# Reading a nanobody interface on a pectinesterase inhibitor domain

A phenylalanine juts from a helix in the middle of this binding site, where side chains from all three of the nanobody's binding loops (CDR1, CDR2 and CDR3) meet it. It belongs to the target, a pectinesterase inhibitor domain-containing protein from Arabidopsis.

Target sequence: MQGLVNMVYQQTERLGYNNLEMFKGLDRTENYSKLKKYYRSCVKEYELSNKAIEEAKGFASSKAYRSASEAASRAFGSVFVCEAYLEGSKTPGYVTTRNWWFERMCDIDKIFTDLLISTKF

Starting nanobody: ELQLVESGGGLVQAGGSLTVSCAASGRVFSTLNMGWSRQAPGKERELVAVINPDGYENYADTVKGRFTISRDNAKNTLYLQMNSLKPEDTAMYYCAAKQAGSPSKFYWGQGTQVTVSG

This is the structural model for those sequences.
Amino acid sequence: MQGLVNMVYQQTERLGYNNLEMFKGLDRTENYSKLKKYYRSCVKEYELSNKAIEEAKGFASSKAYRSASEAASRAFGSVFVCEAYLEGSKTPGYVTTRNWWFERMCDIDKIFTDLLISTKF
Amino acid sequence: ELQLVESGGGLVQAGGSLTVSCAASGRVFSTLNMGWSRQAPGKERELVAVINPDGYENYADTVKGRFTISRDNAKNTLYLQMNSLKPEDTAMYYCAAKQAGSPSKFYWGQGTQVTVSG
């Protein structure tokens, strides 16, 4: 179980880094000032989210599963803020899909972490 | 199918308090990401506060320490308690929700007006 939890957090980190680089690229190349500002806001939110996932992984590795679960929730909340900024904008379809996958991975991290909280070994 | 209806807006003196509410129907409330946004005349929409299904809260810097978001899953209702109100808080306040883990769109309410005078 511990090894599986470590694996899902590692996958979430990889996806979070890739999405951060995606938004940095969108910020650099977007010419429409309003959408560019939203991409920049999403860069900030992914920086916060990636930090929270790193903390969650550290907590999970030290078996502080309640703290890991709380940190994963913060990561989830930050991605929701990014989605809220982009709502109604004409963004490439893959942006919505990649945000959704990262959000899903945060949920999976929390589910596996919470299983270890509720399961007394 | 998710419907959001805001209420509780009104006129309040500066320094006063007000609570706005958002009643949700048509989806399982306890699994929703929810939040409040506001828009003043001639200004861009501003995200005010968000709350996830686990109760994690995030606030805009402009309202942190004065506003409190909360949810009551038994009543399918989201709240925003606003204290120490300032004229700058005058805006139409919108409830927003999105099903967690869904690529679907956001749902918005019709808004409730908050006006802070003096």

Numbering is sequential along each chain, with no antibody scheme applied. That central residue is the target's Phe80, which shares the site with Phe76, Trp100 and charged residues such as Glu83, Asp107 and Lys110. All structures and changes in binding here come from calculation, not measurement.

Every swap is in the binder, and each variant is compared with the reference, the best design so far.

## 1. Positions 102 and 106

What happens in CDR3 on changing serine 102 to tyrosine and phenylalanine 106 to histidine?

Prediction: This is a far poorer predicted binder. In the reference, Phe106 lies against the target's Phe80, Glu83, Ala84 and Glu87, while Ser102 only grazes target Trp100. The variant cannot be placed reliably, though histidine may be too polar to replace the phenyl ring.

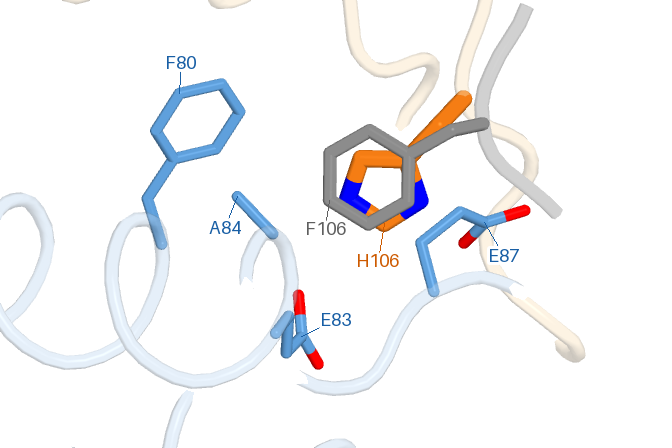
Phenylalanine 106 to histidine is shown with the old side chain gray, the new one orange, and target Phe80, Glu83, Ala84 and Glu87 blue. The close-ups each come from a single predicted structure, whose polar contacts are dashed; the text counts only contacts that most of the models share.

## 2. Positions 53 and 56

How does CDR2 take proline 53 to leucine and tyrosine 56 to aspartate?

Prediction: The pair is predicted to weaken binding. Tyr56 rests on the target's Arg74 and Gly77; Asp56 instead hydrogen-bonds to target Ser73, while binder Asn52 and Asp54 lose their bonds to that residue. Leu53 finds no lasting contact. One new bond apparently cannot repay these losses.

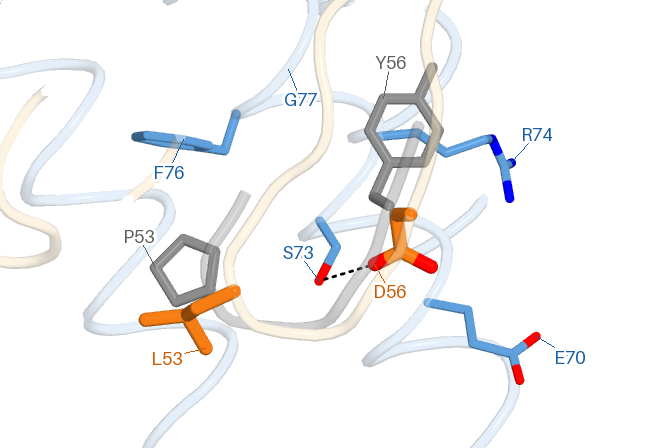
Tyrosine 56 to aspartate and proline 53 to leucine appear beside target Ser73, Arg74, Phe76 and Gly77.

## 3. Positions 98 and 101

What about lysine 98 to histidine with glycine 101 to tyrosine, both in CDR3?

Prediction: The predicted loss is large. Lys98 forms salt bridges with the target's Glu83 and Glu103, and the backbone of Gly101 hydrogen-bonds to target Trp100. The new arrangement is uncertain, but a mostly neutral histidine would forfeit the charge pairing, and tyrosine may crowd the loop.

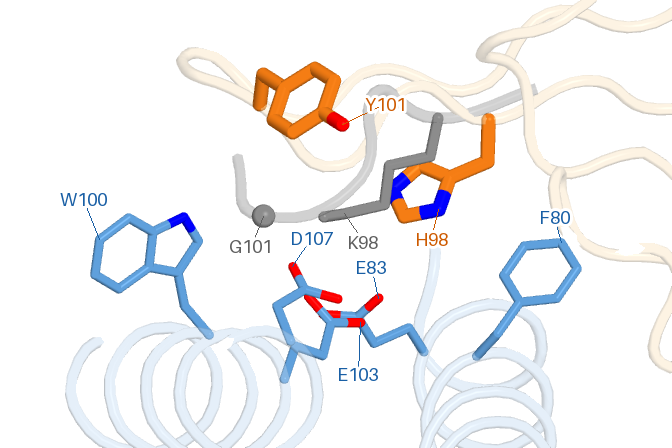
Lysine 98 to histidine and glycine 101 to tyrosine appear with target Glu83, Trp100 and Glu103.

## 4. Positions 56 and 102

Does it help or hurt to change tyrosine 56 to glutamine and serine 102 to leucine?

Prediction: The variant is expected to be a weaker binder. No dependable structure emerges. Flexible glutamine may cover the target's Arg74 and Gly77 less well than a flat ring does.

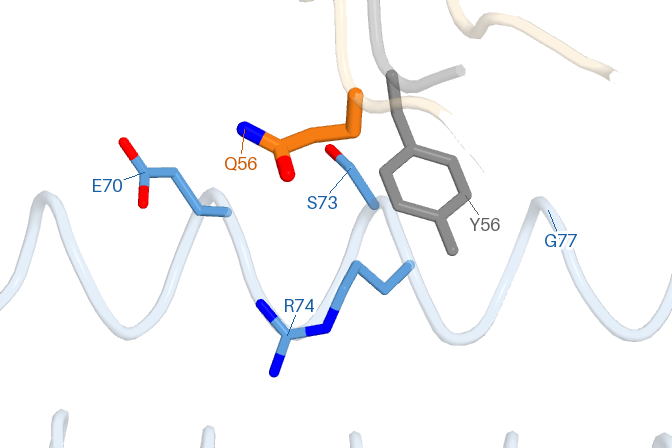
Tyrosine 56 to glutamine is drawn near target Glu70, Ser73, Arg74 and Gly77.

## 5. Positions 56 and 102

And if tyrosine 56 to glutamine comes with serine 102 to tryptophan?

Prediction: This too is inferior by the score. Its contacts are unresolved. The shared glutamine is a reasonable suspect, although both variants also put bulk in place of a small serine.

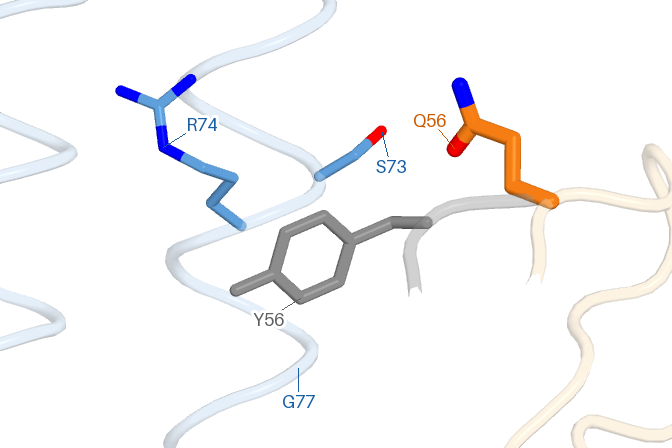
Tyrosine 56 to glutamine appears with target Ser73, Arg74 and Gly77.

## 6. Positions 101 and 106

What follows from glycine 101 to threonine and phenylalanine 106 to tyrosine?

Prediction: Binding is predicted to weaken. Thr101 merely brushes the target's Trp100, without glycine's backbone hydrogen bond. Tyr106 keeps target Phe80, Glu83 and Glu87 but loses Ala84, and binder Asn52 leaves target Phe76. Even modest additions seem to disturb the fit.

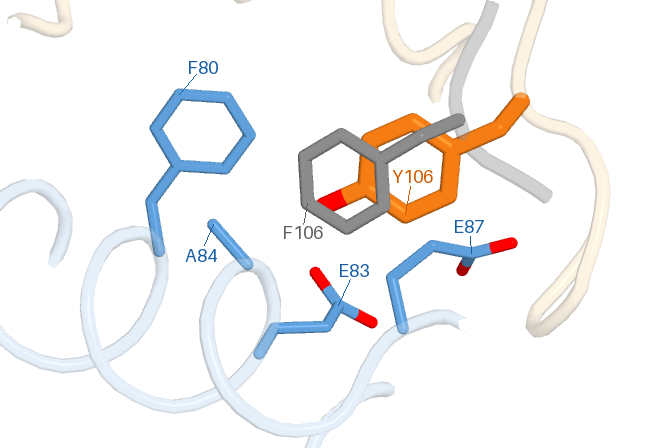
Phenylalanine 106 to tyrosine is shown among target Phe80, Glu83, Ala84 and Glu87.

## 7. Positions 33 and 56

How does asparagine 33 to lysine, in CDR1, fare alongside tyrosine 56 to aspartate?

Prediction: A much weaker binder is expected. Asn33 nestles against the target's Phe76 and Phe80, where a long, charged lysine may fit badly, and the ring at binder position 56 goes too. Without a trustworthy model of the variant, this remains inference.

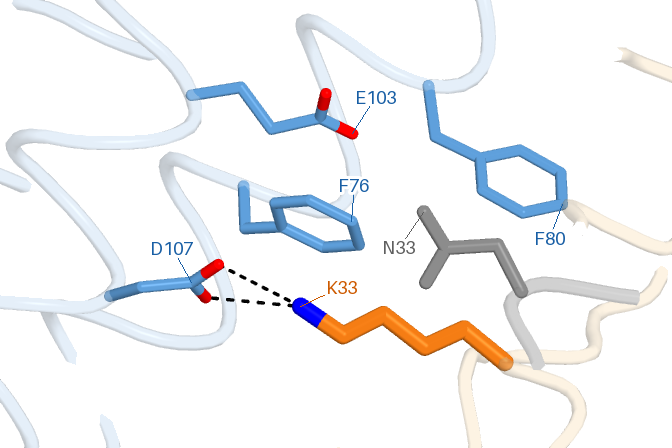
Asparagine 33 to lysine appears with target Phe76, Phe80, Glu103 and Asp107.

## 8. Positions 33 and 106

What of asparagine 33 to leucine with phenylalanine 106 to asparagine?

Prediction: The variant is far inferior by the score. Its placement is uncertain. Leucine might seem suited to the target's Phe76 and Phe80, but small, polar Asn106 probably gives up much of the ring's packing. Either swap could contribute.

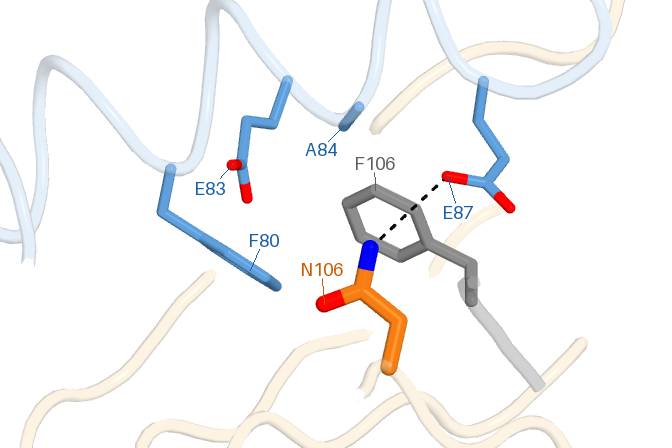
Phenylalanine 106 to asparagine is drawn against target Phe80, Glu83, Ala84 and Glu87.

## 9. Positions 56 and 103

Where do tyrosine 56 to phenylalanine and proline 103 to serine lead?

Prediction: They bring a predicted loss. Phe56 keeps the target's Arg74 and Gly77 and adds Ser73, but Ser103 hardly reaches target Trp100, on which proline rests. Binder Asn52 also loses its hydrogen bond, and binder Trp108 its packing on target Glu87. Since the ring stays in contact, losing the rigid proline is the likelier cause.

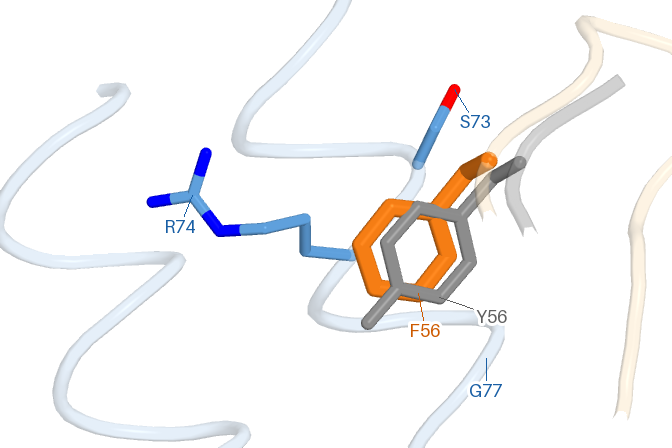
Tyrosine 56 to phenylalanine appears beside target Ser73, Arg74 and Gly77.

## 10. Positions 52 and 54

What do asparagine 52 to tyrosine and aspartate 54 to leucine do in CDR2?

Prediction: They make a poorer predicted binder. Both original residues hydrogen-bond to the target's Ser73, and Asp54 pairs with target Lys110. The variant has no reliable pose, but leucine's side chain can make neither polar interaction, and tyrosine may be too large for position 52.

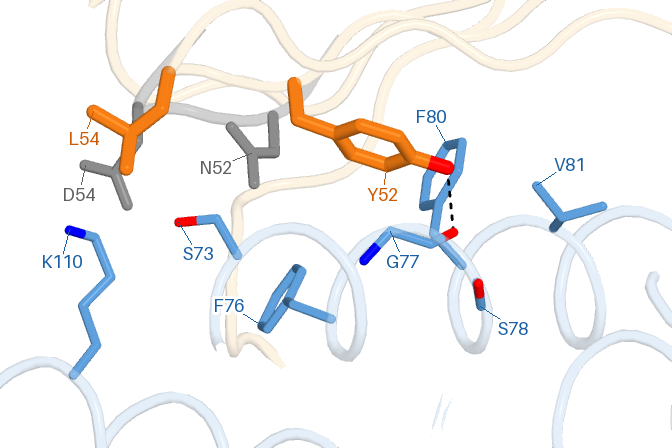
Asparagine 52 to tyrosine and aspartate 54 to leucine appear with target Ser73, Phe76, Phe80 and Lys110.

## 11. Positions 56 and 106

What if we change tyrosine 56 to leucine and phenylalanine 106 to leucine?

Prediction: Weaker binding is expected. The model leaves the new contacts unsettled. Leucine is hydrophobic but lacks a broad, flat face, so shape may matter at one or both positions.

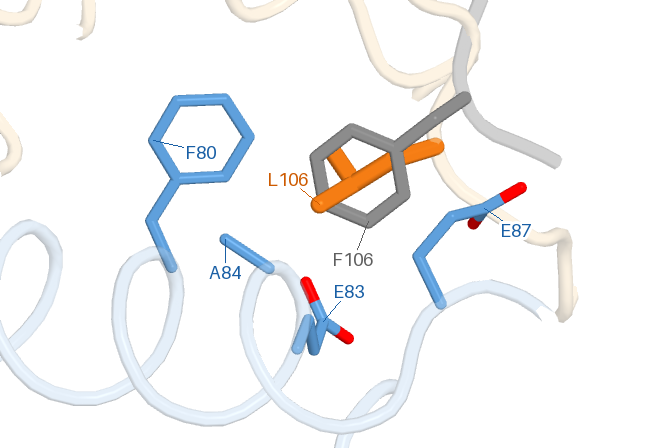
Phenylalanine 106 to leucine is shown with target Phe80, Glu83, Ala84 and Glu87.

## 12. Positions 102 and 106

How does serine 102 to arginine combine with phenylalanine 106 to leucine?

Prediction: The combination is inferior by the score. Arg102 finds no stable partner, and Leu106 retains the target's Phe80, Ala84 and Glu87 but not Glu83. In CDR2, Asn52 loses target Ser73 and Phe76, and Tyr56 loses target Gly77, suggesting a shift across the interface.

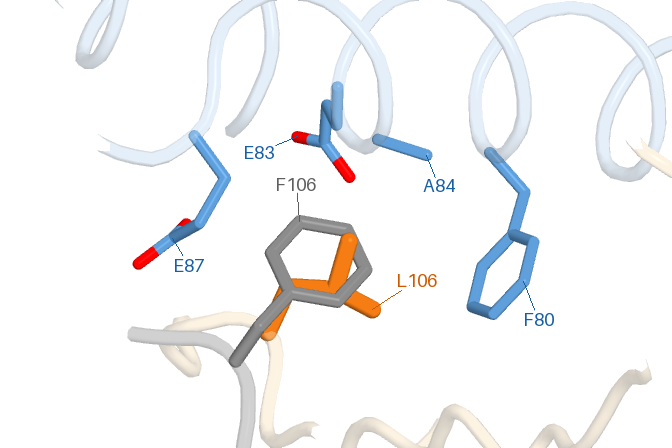
Phenylalanine 106 to leucine appears beside target Phe80, Glu83, Ala84 and Glu87.

## 13. Positions 34 and 106

What comes of methionine 34 to isoleucine, in CDR1, with phenylalanine 106 to leucine?

Prediction: The result is a predicted loss. Met34 only skims the target's Phe80, so isoleucine may act through the nanobody's own packing. With no clear structure, its effect cannot be separated from that of Leu106.

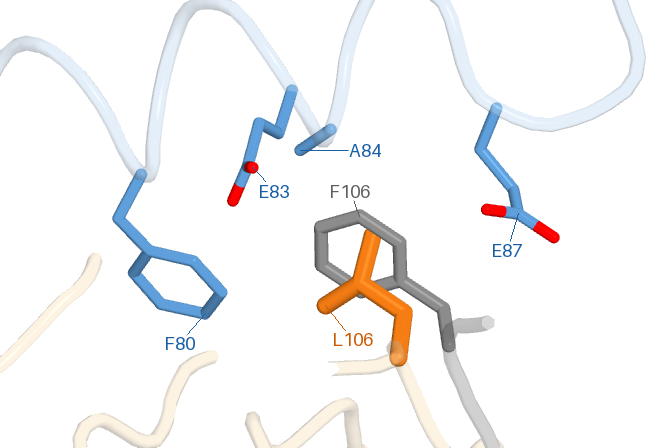
Phenylalanine 106 to leucine is drawn near target Phe80, Glu83, Ala84 and Glu87.

## 14. Positions 34 and 106

And methionine 34 to glutamate with phenylalanine 106 to leucine?

Prediction: This is also a poorer predicted binder, so the starting design remains the reference. The contacts are too uncertain to explain it. Every variant carrying Leu106 falls behind, which implicates that swap without isolating it.

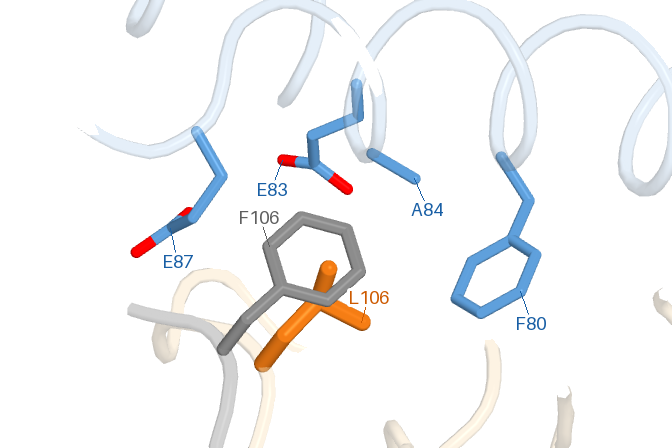
Target Phe80, Glu83, Ala84 and Glu87 frame the swap of phenylalanine 106 to leucine.

## 15. Positions 54 and 105

What happens with aspartate 54 to tyrosine in CDR2 and lysine 105 to proline in CDR3?

Prediction: The pair is predicted to strengthen binding greatly, and both swaps enter the reference. Tyr54 gives up aspartate's hydrogen bond to target Ser73 and salt bridge to Lys110. Instead it lies against the target's Ser73, Phe76 and Lys110 and hydrogen-bonds to Asp107, as suits a ring with a polar tip.

Binder Pro53 settles onto target Phe76 as binder Asn33 leaves it, and target Glu103 trades its salt bridge with binder Lys98 for a bond to the backbone of binder Gly101. Position 105 has no persistent target contact before or after, yet proline may stiffen CDR3, so neither swap earns sole credit.

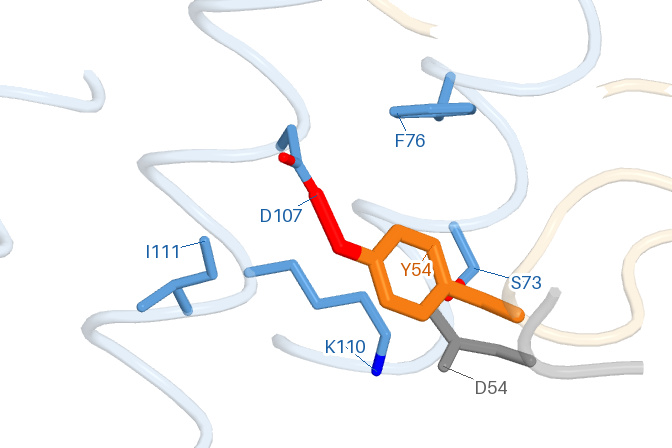
Aspartate 54 to tyrosine appears with target Ser73, Phe76, Asp107 and Lys110.

## 16. Positions 52 and 56

How does CDR2 respond to asparagine 52 to threonine and tyrosine 56 to phenylalanine?

Prediction: The predicted gain is large, and this variant becomes the reference. Thr52 keeps the target's Phe76 but drops asparagine's contact with Gly77 and its bond to the Ser73 backbone. Phe56 holds target Arg74 and Gly77 while exchanging Ser73 for Val81, and binder Asn33 regains target Phe76.

Better nonpolar packing plausibly outweighs the lost bond. Phe56 also appears in the losing variant 9, so its value may depend on the swaps around it.

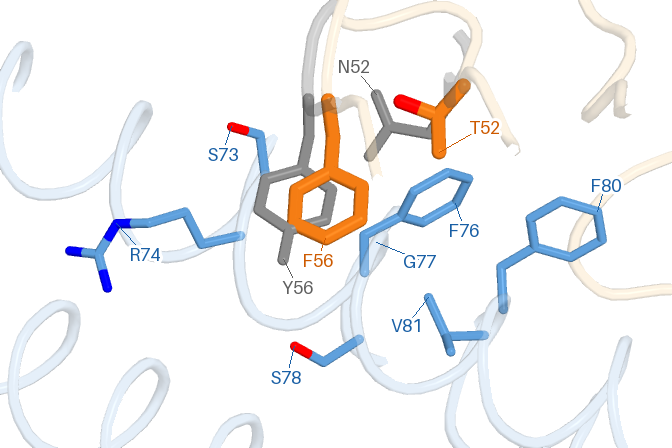
Tyrosine 56 to phenylalanine and asparagine 52 to threonine appear with target Arg74, Phe76, Gly77 and Val81.

## 17. Positions 31 and 100

What do threonine 31 to aspartate in CDR1 and alanine 100 to arginine in CDR3 bring?

Prediction: Computed binding is about unchanged, and the reference stays. Neither residue at position 31 engages the target steadily. Arg100 keeps alanine's contact with target Phe76 and adds a salt bridge to Asp107, whose benefit may be offset by the cost of shedding water.

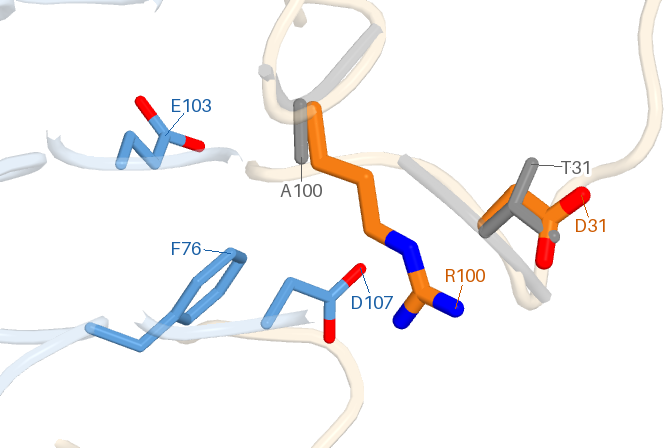
Alanine 100 to arginine and threonine 31 to aspartate appear with target Phe76, Glu103 and Asp107.

## 18. Positions 100 and 103

How does CDR3 take alanine 100 to threonine and proline 103 to phenylalanine?

Prediction: A weaker binder is expected, and neither swap is kept. Thr100 still meets the target's Phe76, and Phe103 reaches target Thr97 as well as Trp100. However, binder Gly101 loses its backbone bond to target Glu103, suggesting that loop shape matters more than the added contact.

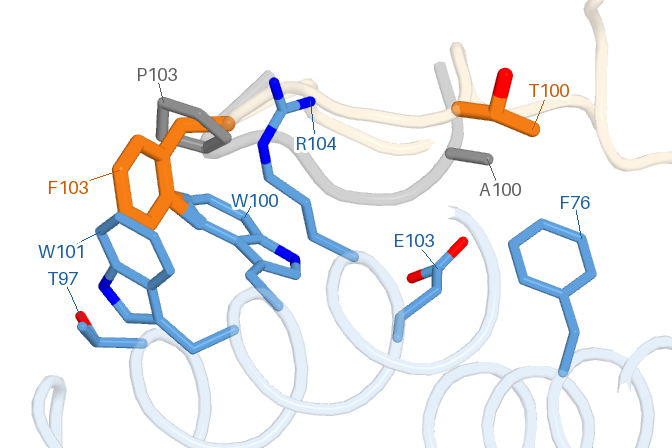
Proline 103 to phenylalanine and alanine 100 to threonine appear with target Phe76, Thr97, Trp100 and Glu103.

## What this target wants

The best design is variant 16, a far better predicted binder than the start, with a confidently modelled interface. It carries asparagine 52 to threonine, aspartate 54 to tyrosine, tyrosine 56 to phenylalanine and lysine 105 to proline.

Final nanobody: ELQLVESGGGLVQAGGSLTVSCAASGRVFSTLNMGWSRQAPGKERELVAVITPYGFENYADTVKGRFTISRDNAKNTLYLQMNSLKPEDTAMYYCAAKQAGSPSPFYWGQGTQVTVSG

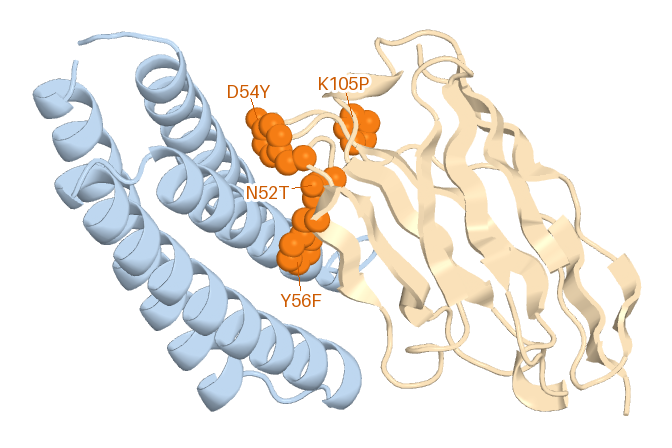
The whole final complex shows the target pale blue, the binder pale orange and the side chains that differ from the start as orange spheres.

The predictions favor covering the target's Phe76, Phe80 and Val81 with close packing, supported by polar bonds. In the binder's CDR2, that means a compact Thr52, a Tyr54 that both packs and bonds to target Asp107, and an aromatic ring at 56. CDR1 keeps the small Asn33 against both target phenylalanines.

In CDR3, they favor Lys98 paired with target Glu83, Gly101 offering its backbone to target Glu103 and Arg104, Pro103 against target Trp100, and Phe106 across target Phe80 and Ala84. Pro105 may support that loop.

They disfavor replacing the binder's Phe106, Gly101 or Pro103, or removing the ring at 56, and bulk at 102 appears only in losing variants. An extra salt bridge is no guarantee of a predicted gain. Because every swap comes in a pair, these preferences are firmer for combinations than for any single residue.